# Reading a binding site around R13: a minibinder, swap by swap

The most distinctive residue of this site is R13, a positively charged arginine on a helix of the target. A few residues away in space lies something quite different: I23, L24 and N25, a loop stretch that is mostly greasy. A binder that covers both has to offer charge in one place and nonpolar surface in another.

The target is UDP-N-acetylmuramate--alanine ligase from the FCB group of bacteria, and the chain used here may be only one domain of it. The binder is a 77-residue minibinder. Nothing here was measured: structures are computed, and every effect reported comes from how a structure prediction model scores the interface.

Target sequence: MESLFSYGTLQYRKVQIETFGRILNGTNDILIGYKLKELKIKNQDVINTSGEENHPIIYKTENKSDFIKGILFKVYKEEIILSDKYEACNYKRINLKFQSGKSGWVYVEK

Starting binder: DTLEEAKKLFEEYKKKGFNLIIADEKGKVLEETSEDGFQNFQLPVYDLNDPIQKAELKEYLKTEKPDPGKAVVIFVQ

Structure prediction before any mutation:
Amino acid sequence: MESLFSYGTLQYRKVQIETFGRILNGTNDILIGYKLKELKIKNQDVINTSGEENHPIIYKTENKSDFIKGILFKVYKEEIILSDKYEACNYKRINLKFQSGKSGWVYVEK
Amino acid sequence: DTLEEAKKLFEEYKKKGFNLIIADEKGKVLEETSEDGFQNFQLPVYDLNDPIQKAELKEYLKTEKPDPGKAVVIFVQ
């Protein structure tokens, strides 16, 4: 099992079902030192899946007072490939440590 | 037995207007409060097999108001 932190549309039922074919289990967690902004999505398939043209994207600030609330999902290794296809080219995926002390994958600004 | 506990919470808080889903360990929906299946809903998640998450779920349901854009998912074994 892999861990995948979501702060955006991967938390939506429609996105989970269309991307993974199931509802995801996870735990609430916090990513320190990042800030959120909006990104306008141009990929029509992603927009159709999420129902939203503007998706959250996060960037590093090095300020410990900046934080992102999200859900650290448990996913199969193969499901990371499906998640990468959904998040598409505007993000990079990196492994980070969360406030809980757990580590996991997260999509951030390139 | 986590299913029985989940069903009790489900029935109690359905009456209070919460949107609720019970899911099995594989993420299959066992029971839900809407006929439409909450297609465009954000899914806050609580696993009853985790004592910390069970306590968080009970606190959430007791202290929060129903959110029209969320469906609370209760995971059971």

In the starting model, the binder's E32 forms a salt bridge with R13. The backbones of G37 and F41 hydrogen-bond to R13, and those of G27, Q39 and L43 pair with the backbones of I23, K14 and Q11. Q42 hydrogen-bonds to Q11 and rests against Y12, while D47 hydrogen-bonds to N25. On the greasy side, F75 covers I23, L24 and N25, V73 and L43 press on I23, and V45 sits against N25. L43 also lies along R13.

Each candidate below changes the baseline, meaning the best design so far. It replaces the baseline only if it comes out ahead.

## G37->D/F41->W/L43->H/F75->T

This candidate changes two loop residues, G37->D and F41->W, along with L43->H on strand 3 and F75->T on strand 4. It comes out far behind the baseline in the prediction, so the starting design stays. The model no longer places the binder with any confidence. L43 and F75 both lean on I23 in the baseline, and their replacements are more polar, which probably suits that nonpolar neighbor less well. With four swaps made together, the blame can't be divided.

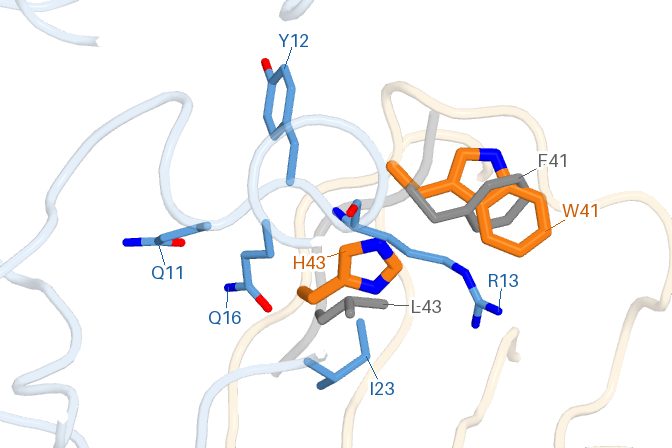
L43->H and F41->W near target residues Q11, Y12, R13, Q16 and I23, with the old side chains in gray, the new ones in orange and the target in blue. Only one of the repeated predictions is pictured each time, with dashes for its possible hydrogen bonds; a bond that most other predictions lack is treated as absent in the text.

## F75->L

Here a single swap, F75->L, trades one nonpolar side chain for another on strand 4. In the prediction the candidate comes out far behind, and the baseline is unchanged. F75 spans I23, L24 and N25, and with leucine there the binder has no reliable placement. Leucine is greasy too, so greasiness alone seems not to be enough; the likely loss is the broad, flat aromatic ring.

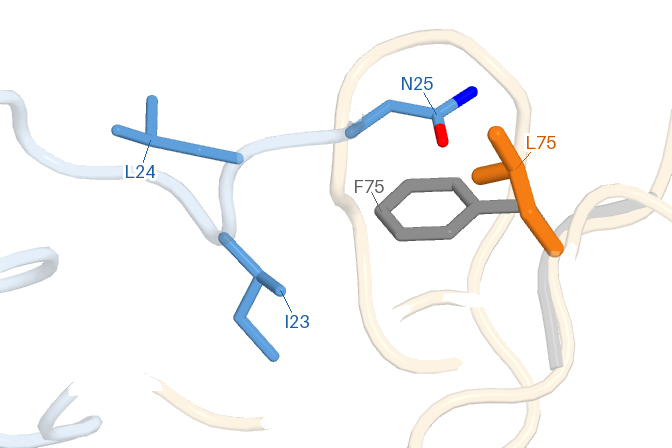
F75->L beside target residues I23, L24 and N25, with the variant laid onto the earlier design's pose.

## V29->W/E32->D/G37->S/Q42->Y

Four swaps go in together: V29->W and G37->S in loops, E32->D on strand 2 and Q42->Y on strand 3. The prediction puts this candidate far behind, and the baseline holds. No dependable pose remains. E32 pairs with R13 in the baseline, and aspartate keeps the negative charge on a shorter side chain, so it may not reach as well. That is only one possible cause among four.

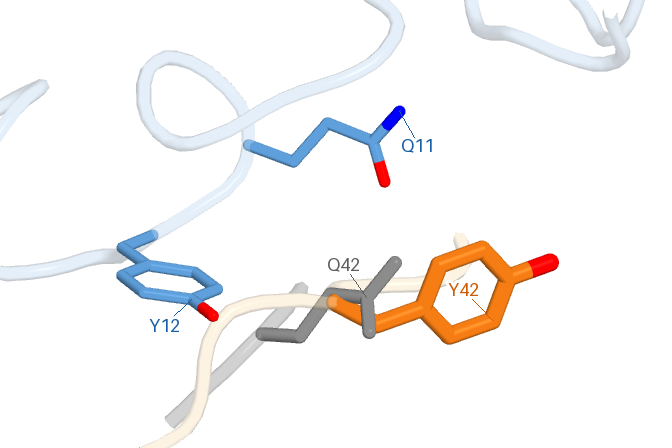
Q42->Y beside target residues Q11 and Y12, with the variant laid onto the earlier design's pose.

## G27->K/F38->M/Q42->S/E56->R

This candidate combines G27->K and F38->M in loops, Q42->S on strand 3 and E56->R on helix 2. It comes out far behind in the prediction, leaving the baseline as it was. The binder's position becomes uncertain. Q42 reaches Q11 and Y12 in the baseline; serine is also polar but much shorter, and may fall short of both. F38 and E56 had only marginal contact with the target, at R13 and N28, so they look like weaker suspects, though none is cleared.

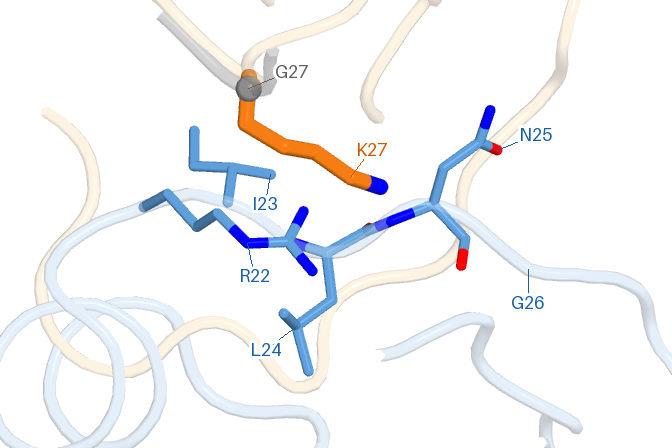
G27->K near target residues R22, I23, L24, N25 and G26, with the variant laid onto the earlier design's pose.

## E32->Q/F41->L/Q42->R/F75->V

The swaps here are E32->Q on strand 2, F41->L in a loop, Q42->R on strand 3 and F75->V on strand 4. Far behind is where the prediction leaves this candidate, and the baseline stays. Again there is no trustworthy pose. Glutamine is close to glutamate in size but has no charge, so it can't form the salt bridge with R13. That loss probably hurts, but three other contact residues change at the same time.

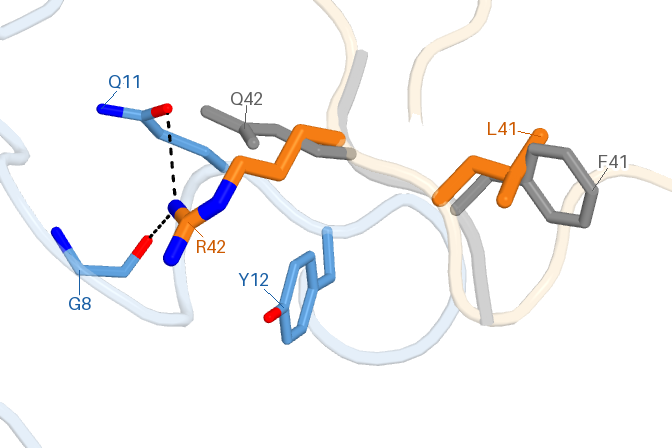
Q42->R and F41->L near target residues G8, Q11 and Y12.

## F38->Y/F41->Y/E59->K/G69->K

Two loop phenylalanines become tyrosines, F38->Y and F41->Y, while E59->K on helix 2 and G69->K in a loop add positive charge. This candidate comes out ahead in the prediction and becomes the new baseline. The contacts give little explanation. Y41 keeps the backbone hydrogen bond with R13, Y38 has only slight contact with R13 and K14, and positions 59 and 69 touch nothing steadily before or after. The gain belongs to the group of four, not to any one swap.

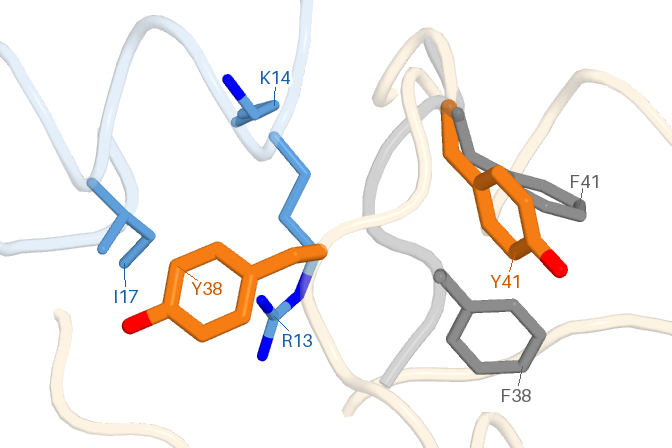
F41->Y and F38->Y near target residues R13, K14 and I17.

## G27->W/Y41->F/V45->Q/F75->T

This candidate returns one residue to its original identity, Y41->F, and adds G27->W in a loop, V45->Q on strand 3 and F75->T on strand 4. It comes out far behind in the prediction, so the tyrosine-bearing baseline remains. The modelled pose is no longer reliable. Threonine is smaller and more polar than the phenylalanine that covers I23, L24 and N25, a plausible source of trouble. Whether Y41->F matters by itself can't be read from this mixture.

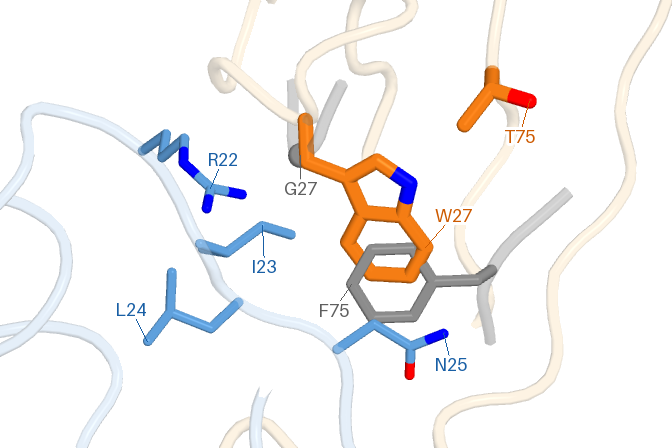
G27->W and F75->T near target residues R22, I23, L24 and N25.

## E32->D/Q42->A/V45->E/F75->I

Now the swaps are E32->D on strand 2, Q42->A and V45->E on strand 3, and F75->I on strand 4. The candidate lands far behind in the prediction, and the baseline is kept. All four positions touch the target in the baseline: E32 at R13, Q42 at Y12, V45 at G26, and F75 at I23, L24 and N25. No confident arrangement survives. Alanine leaves little side chain to cover Y12, which may contribute, but the effects can't be separated.

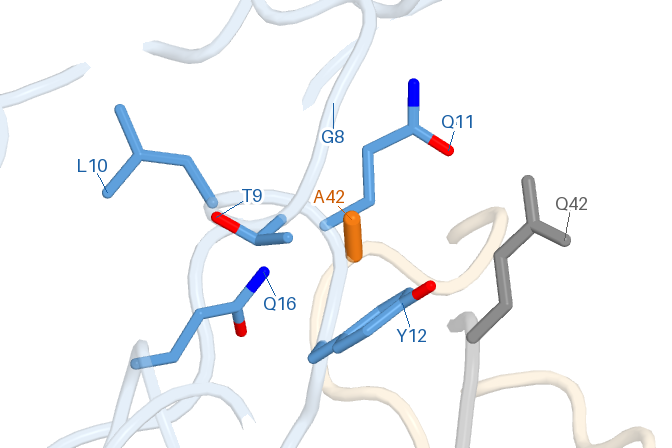
Q42->A near target residues G8, T9, L10, Q11, Y12 and Q16, with the variant laid onto the earlier design's pose.

## V29->F/L43->W

Two nonpolar residues are exchanged for larger aromatic ones: V29->F in a loop and L43->W on strand 3. In the prediction this candidate comes out far behind, and the baseline doesn't move. V29 and L43 both press on I23, and L43 also contacts R13 while its backbone pairs with Q11. The new residues leave the binder without a settled position. Both are bulkier, so crowding around I23 is a reasonable guess.

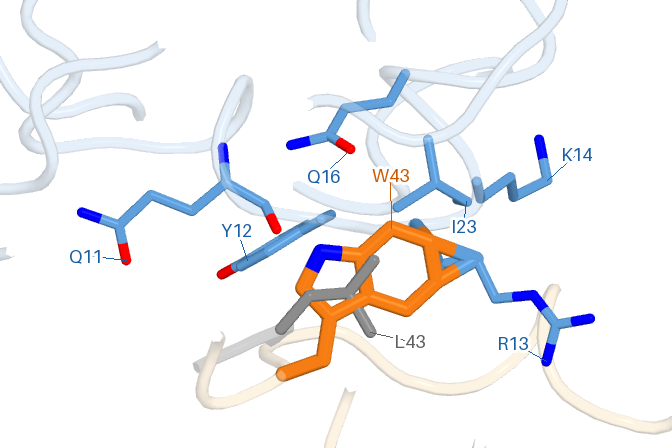
L43->W near target residues Q11, Y12, R13, K14, Q16 and I23.

## F75->V

A lone swap on strand 4, F75->V, replaces the ring with a small branched side chain. The candidate comes out far behind in the prediction, and the baseline stands. Phenylalanine covers I23, L24 and N25; with valine, the model can't hold a convincing pose. Valine is nonpolar but smaller and has no ring, so it probably covers too little of this patch.

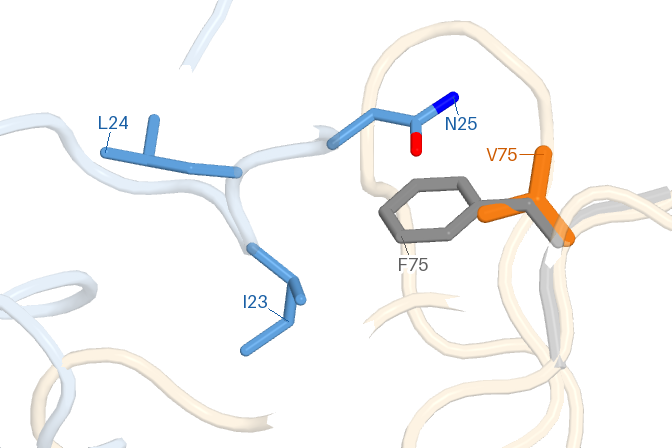
F75->V beside target residues I23, L24 and N25, with the variant laid onto the earlier design's pose.

## Q42->D

One swap on strand 3, Q42->D, puts a negative charge in place of a neutral side chain. The prediction places it far behind, so the baseline keeps its glutamine. Q42 rests against Y12, whereas D42 has only a slight contact with N28. The damage spreads to its neighbors: Y41 and L43 lose their backbone hydrogen bonds with R13 and Q11, and L43 comes away from I23. The shorter, charged side chain is probably a poor substitute against Y12.

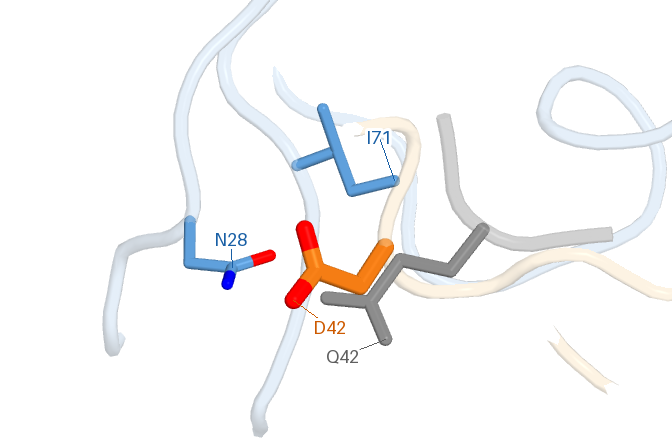
Q42->D near target residues N28 and I71, with the old binder laid onto the new pose.

## P44->I

This candidate makes one swap on strand 3, P44->I. It comes out ahead in the prediction and becomes the baseline. Neither residue has a steady contact with the target, so any benefit must be indirect. The neighboring L43 now also lies against Y12, which may be part of the gain, but the contacts don't show how position 44 brings that about.

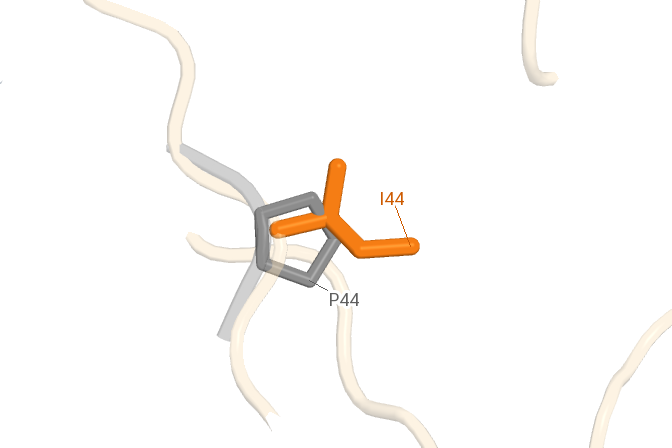
P44->I on the binder, with no target residue close enough to be drawn.

## K26->Q/Q39->W/Q42->I/F75->H

The four swaps are K26->Q and Q39->W in loops, Q42->I on strand 3 and F75->H on strand 4. This candidate comes out far behind in the prediction, and the baseline remains. In that baseline, Q42 hydrogen-bonds to Q11 and covers Y12, while K26 and Q39 make only light contact. The new model has no dependable pose. Isoleucine can't make a side-chain hydrogen bond to Q11, a likely cost, though the other swaps may matter as much.

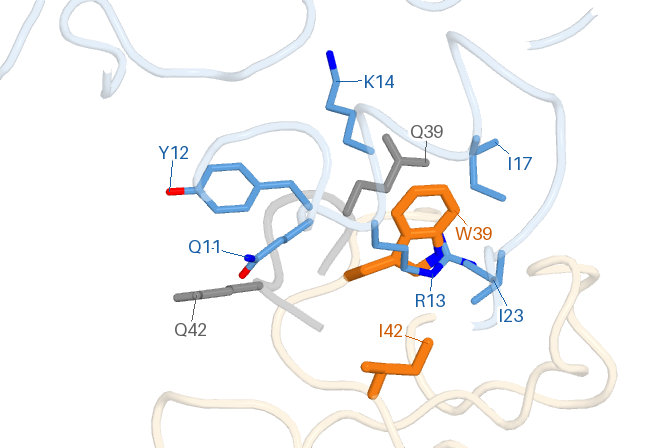
Q42->I and Q39->W near target residues Q11, Y12, R13, K14, I17 and I23, with the variant laid onto the earlier design's pose.

## Q39->Y/N40->D/Q42->Y/V73->I

Here Q39->Y and N40->D alter a loop, Q42->Y alters strand 3 and V73->I alters strand 4. The outcome is far behind in the prediction, with no change to the baseline. N40 lies against K14, so a negative charge there might look attractive, yet the combination has no reliable pose. Tyrosine is much bulkier than glutamine, and two of them may crowd the strand and loop. The mixture leaves N40->D itself unjudged.

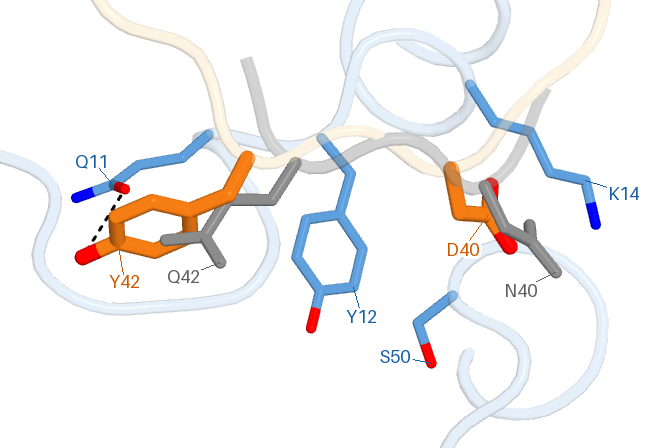
Q42->Y and N40->D near target residues Q11, Y12, K14 and S50.

## Y38->Q/Q53->S

Two swaps at the edge of the interface, Y38->Q in a loop and Q53->S on helix 2, make up this candidate. It comes out ahead in the prediction and is carried forward as the baseline. Y38 had slight contact with R13, and Q53 with G26 and T27; the replacements have no steady contact at all. The contacts therefore don't explain the improvement, and the two swaps can't be ranked against each other.

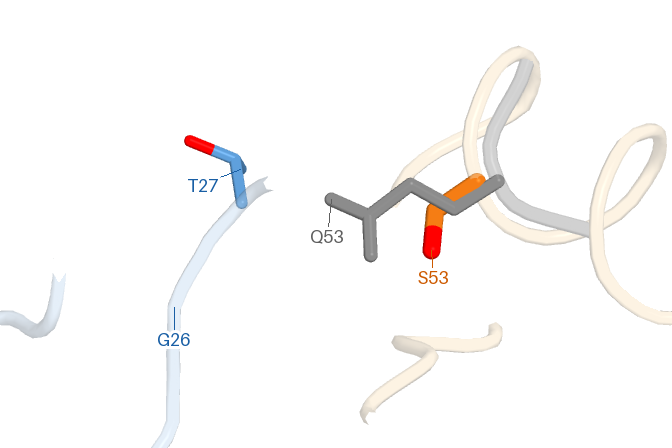
Q53->S near target residues G26 and T27.

## E32->L/F75->M

This pair changes E32->L on strand 2 and F75->M on strand 4. The candidate comes out far behind in the prediction, and the baseline is retained. L32 has no steady contact where E32 had its salt bridge with R13, as expected for an uncharged side chain. M75 keeps N25 but loses I23 and L24. The whole pose shifts, V29 leaves I23 and L43 leaves Y12, so the two swaps' shares remain unknown.

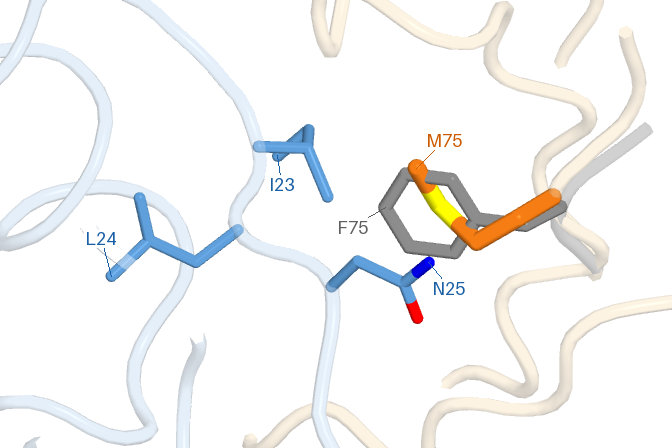
F75->M near target residues I23, L24 and N25.

## V73->I

The last candidate makes one small swap on strand 4, V73->I. It comes out behind in the prediction, though not by the wide margin seen elsewhere, and the baseline stays. I73 still presses on I23, just as V73 did. What disappears is nearby: V29 no longer covers I23, and L43 no longer touches Y12. The slightly larger side chain may be disturbing its neighbors.

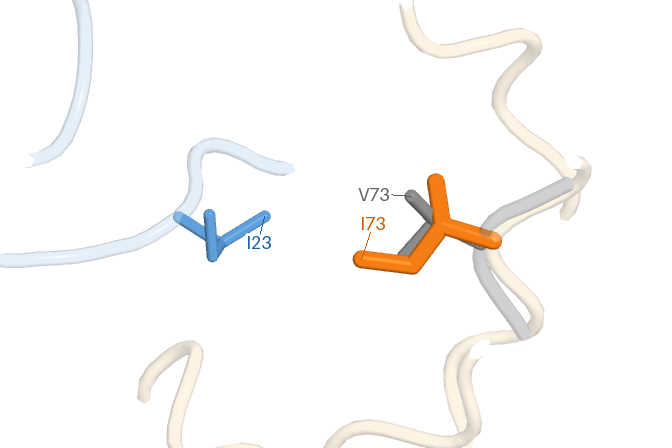
V73->I beside target residue I23.

## The final design

The best design overall is the baseline that includes Y38->Q/Q53->S. Relative to the start it carries F38->Q, F41->Y, P44->I, Q53->S, E59->K and G69->K, and it comes out far ahead of the start in the prediction. Its modelled interface is confident and keeps the original core contacts. It also shows N40's side chain hydrogen-bonding to the backbones of K14 and S50.

Final binder: DTLEEAKKLFEEYKKKGFNLIIADEKGKVLEETSEDGQQNYQLIVYDLNDPISKAELKKYLKTEKPDPKKAVVIFVQ

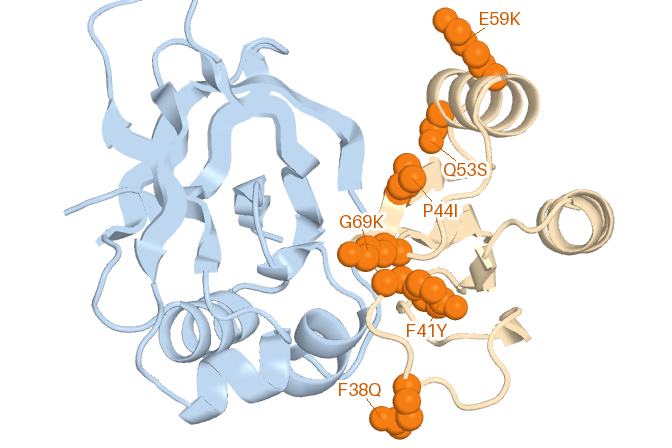
The whole final complex, with the target in pale blue, the binder in pale orange and the side chains that differ from the start as orange spheres.

## What this target wants from a binder

The predictions favor a large, nonpolar aromatic residue at position 75, facing I23, L24 and N25. Leucine and valine each fall far behind on their own. Threonine, isoleucine, histidine and methionine appear only in losing combinations, which fits the same reading without proving it.

Position 42, facing Q11 and Y12, favors glutamine: neutral, polar and long enough to reach. Aspartate fails there alone; tyrosine, serine, arginine, alanine and isoleucine fail in company. Position 73 favors valine against I23, since even isoleucine costs something. Leucine at 43 and valine at 29 also serve the I23 side, and larger aromatics there are best avoided, although they were never tested singly.

Opposite R13, a negative charge at position 32 makes sense, and glutamate is the safest choice. Aspartate, glutamine and leucine all sit in losing groups, so its importance is likely but not isolated. The backbone contacts at 27, 37, 41 and 43 also deserve protection. Tyrosine is compatible with position 41, but its own contribution is unknown.

Finally, the predictions leave room for change away from the core. P44->I comes out ahead alone, while the swaps at 38, 53, 59 and 69 do so only in groups. The sensible course is to hold the central contacts steady, explore the edges, and test swaps singly when the reason for an effect matters.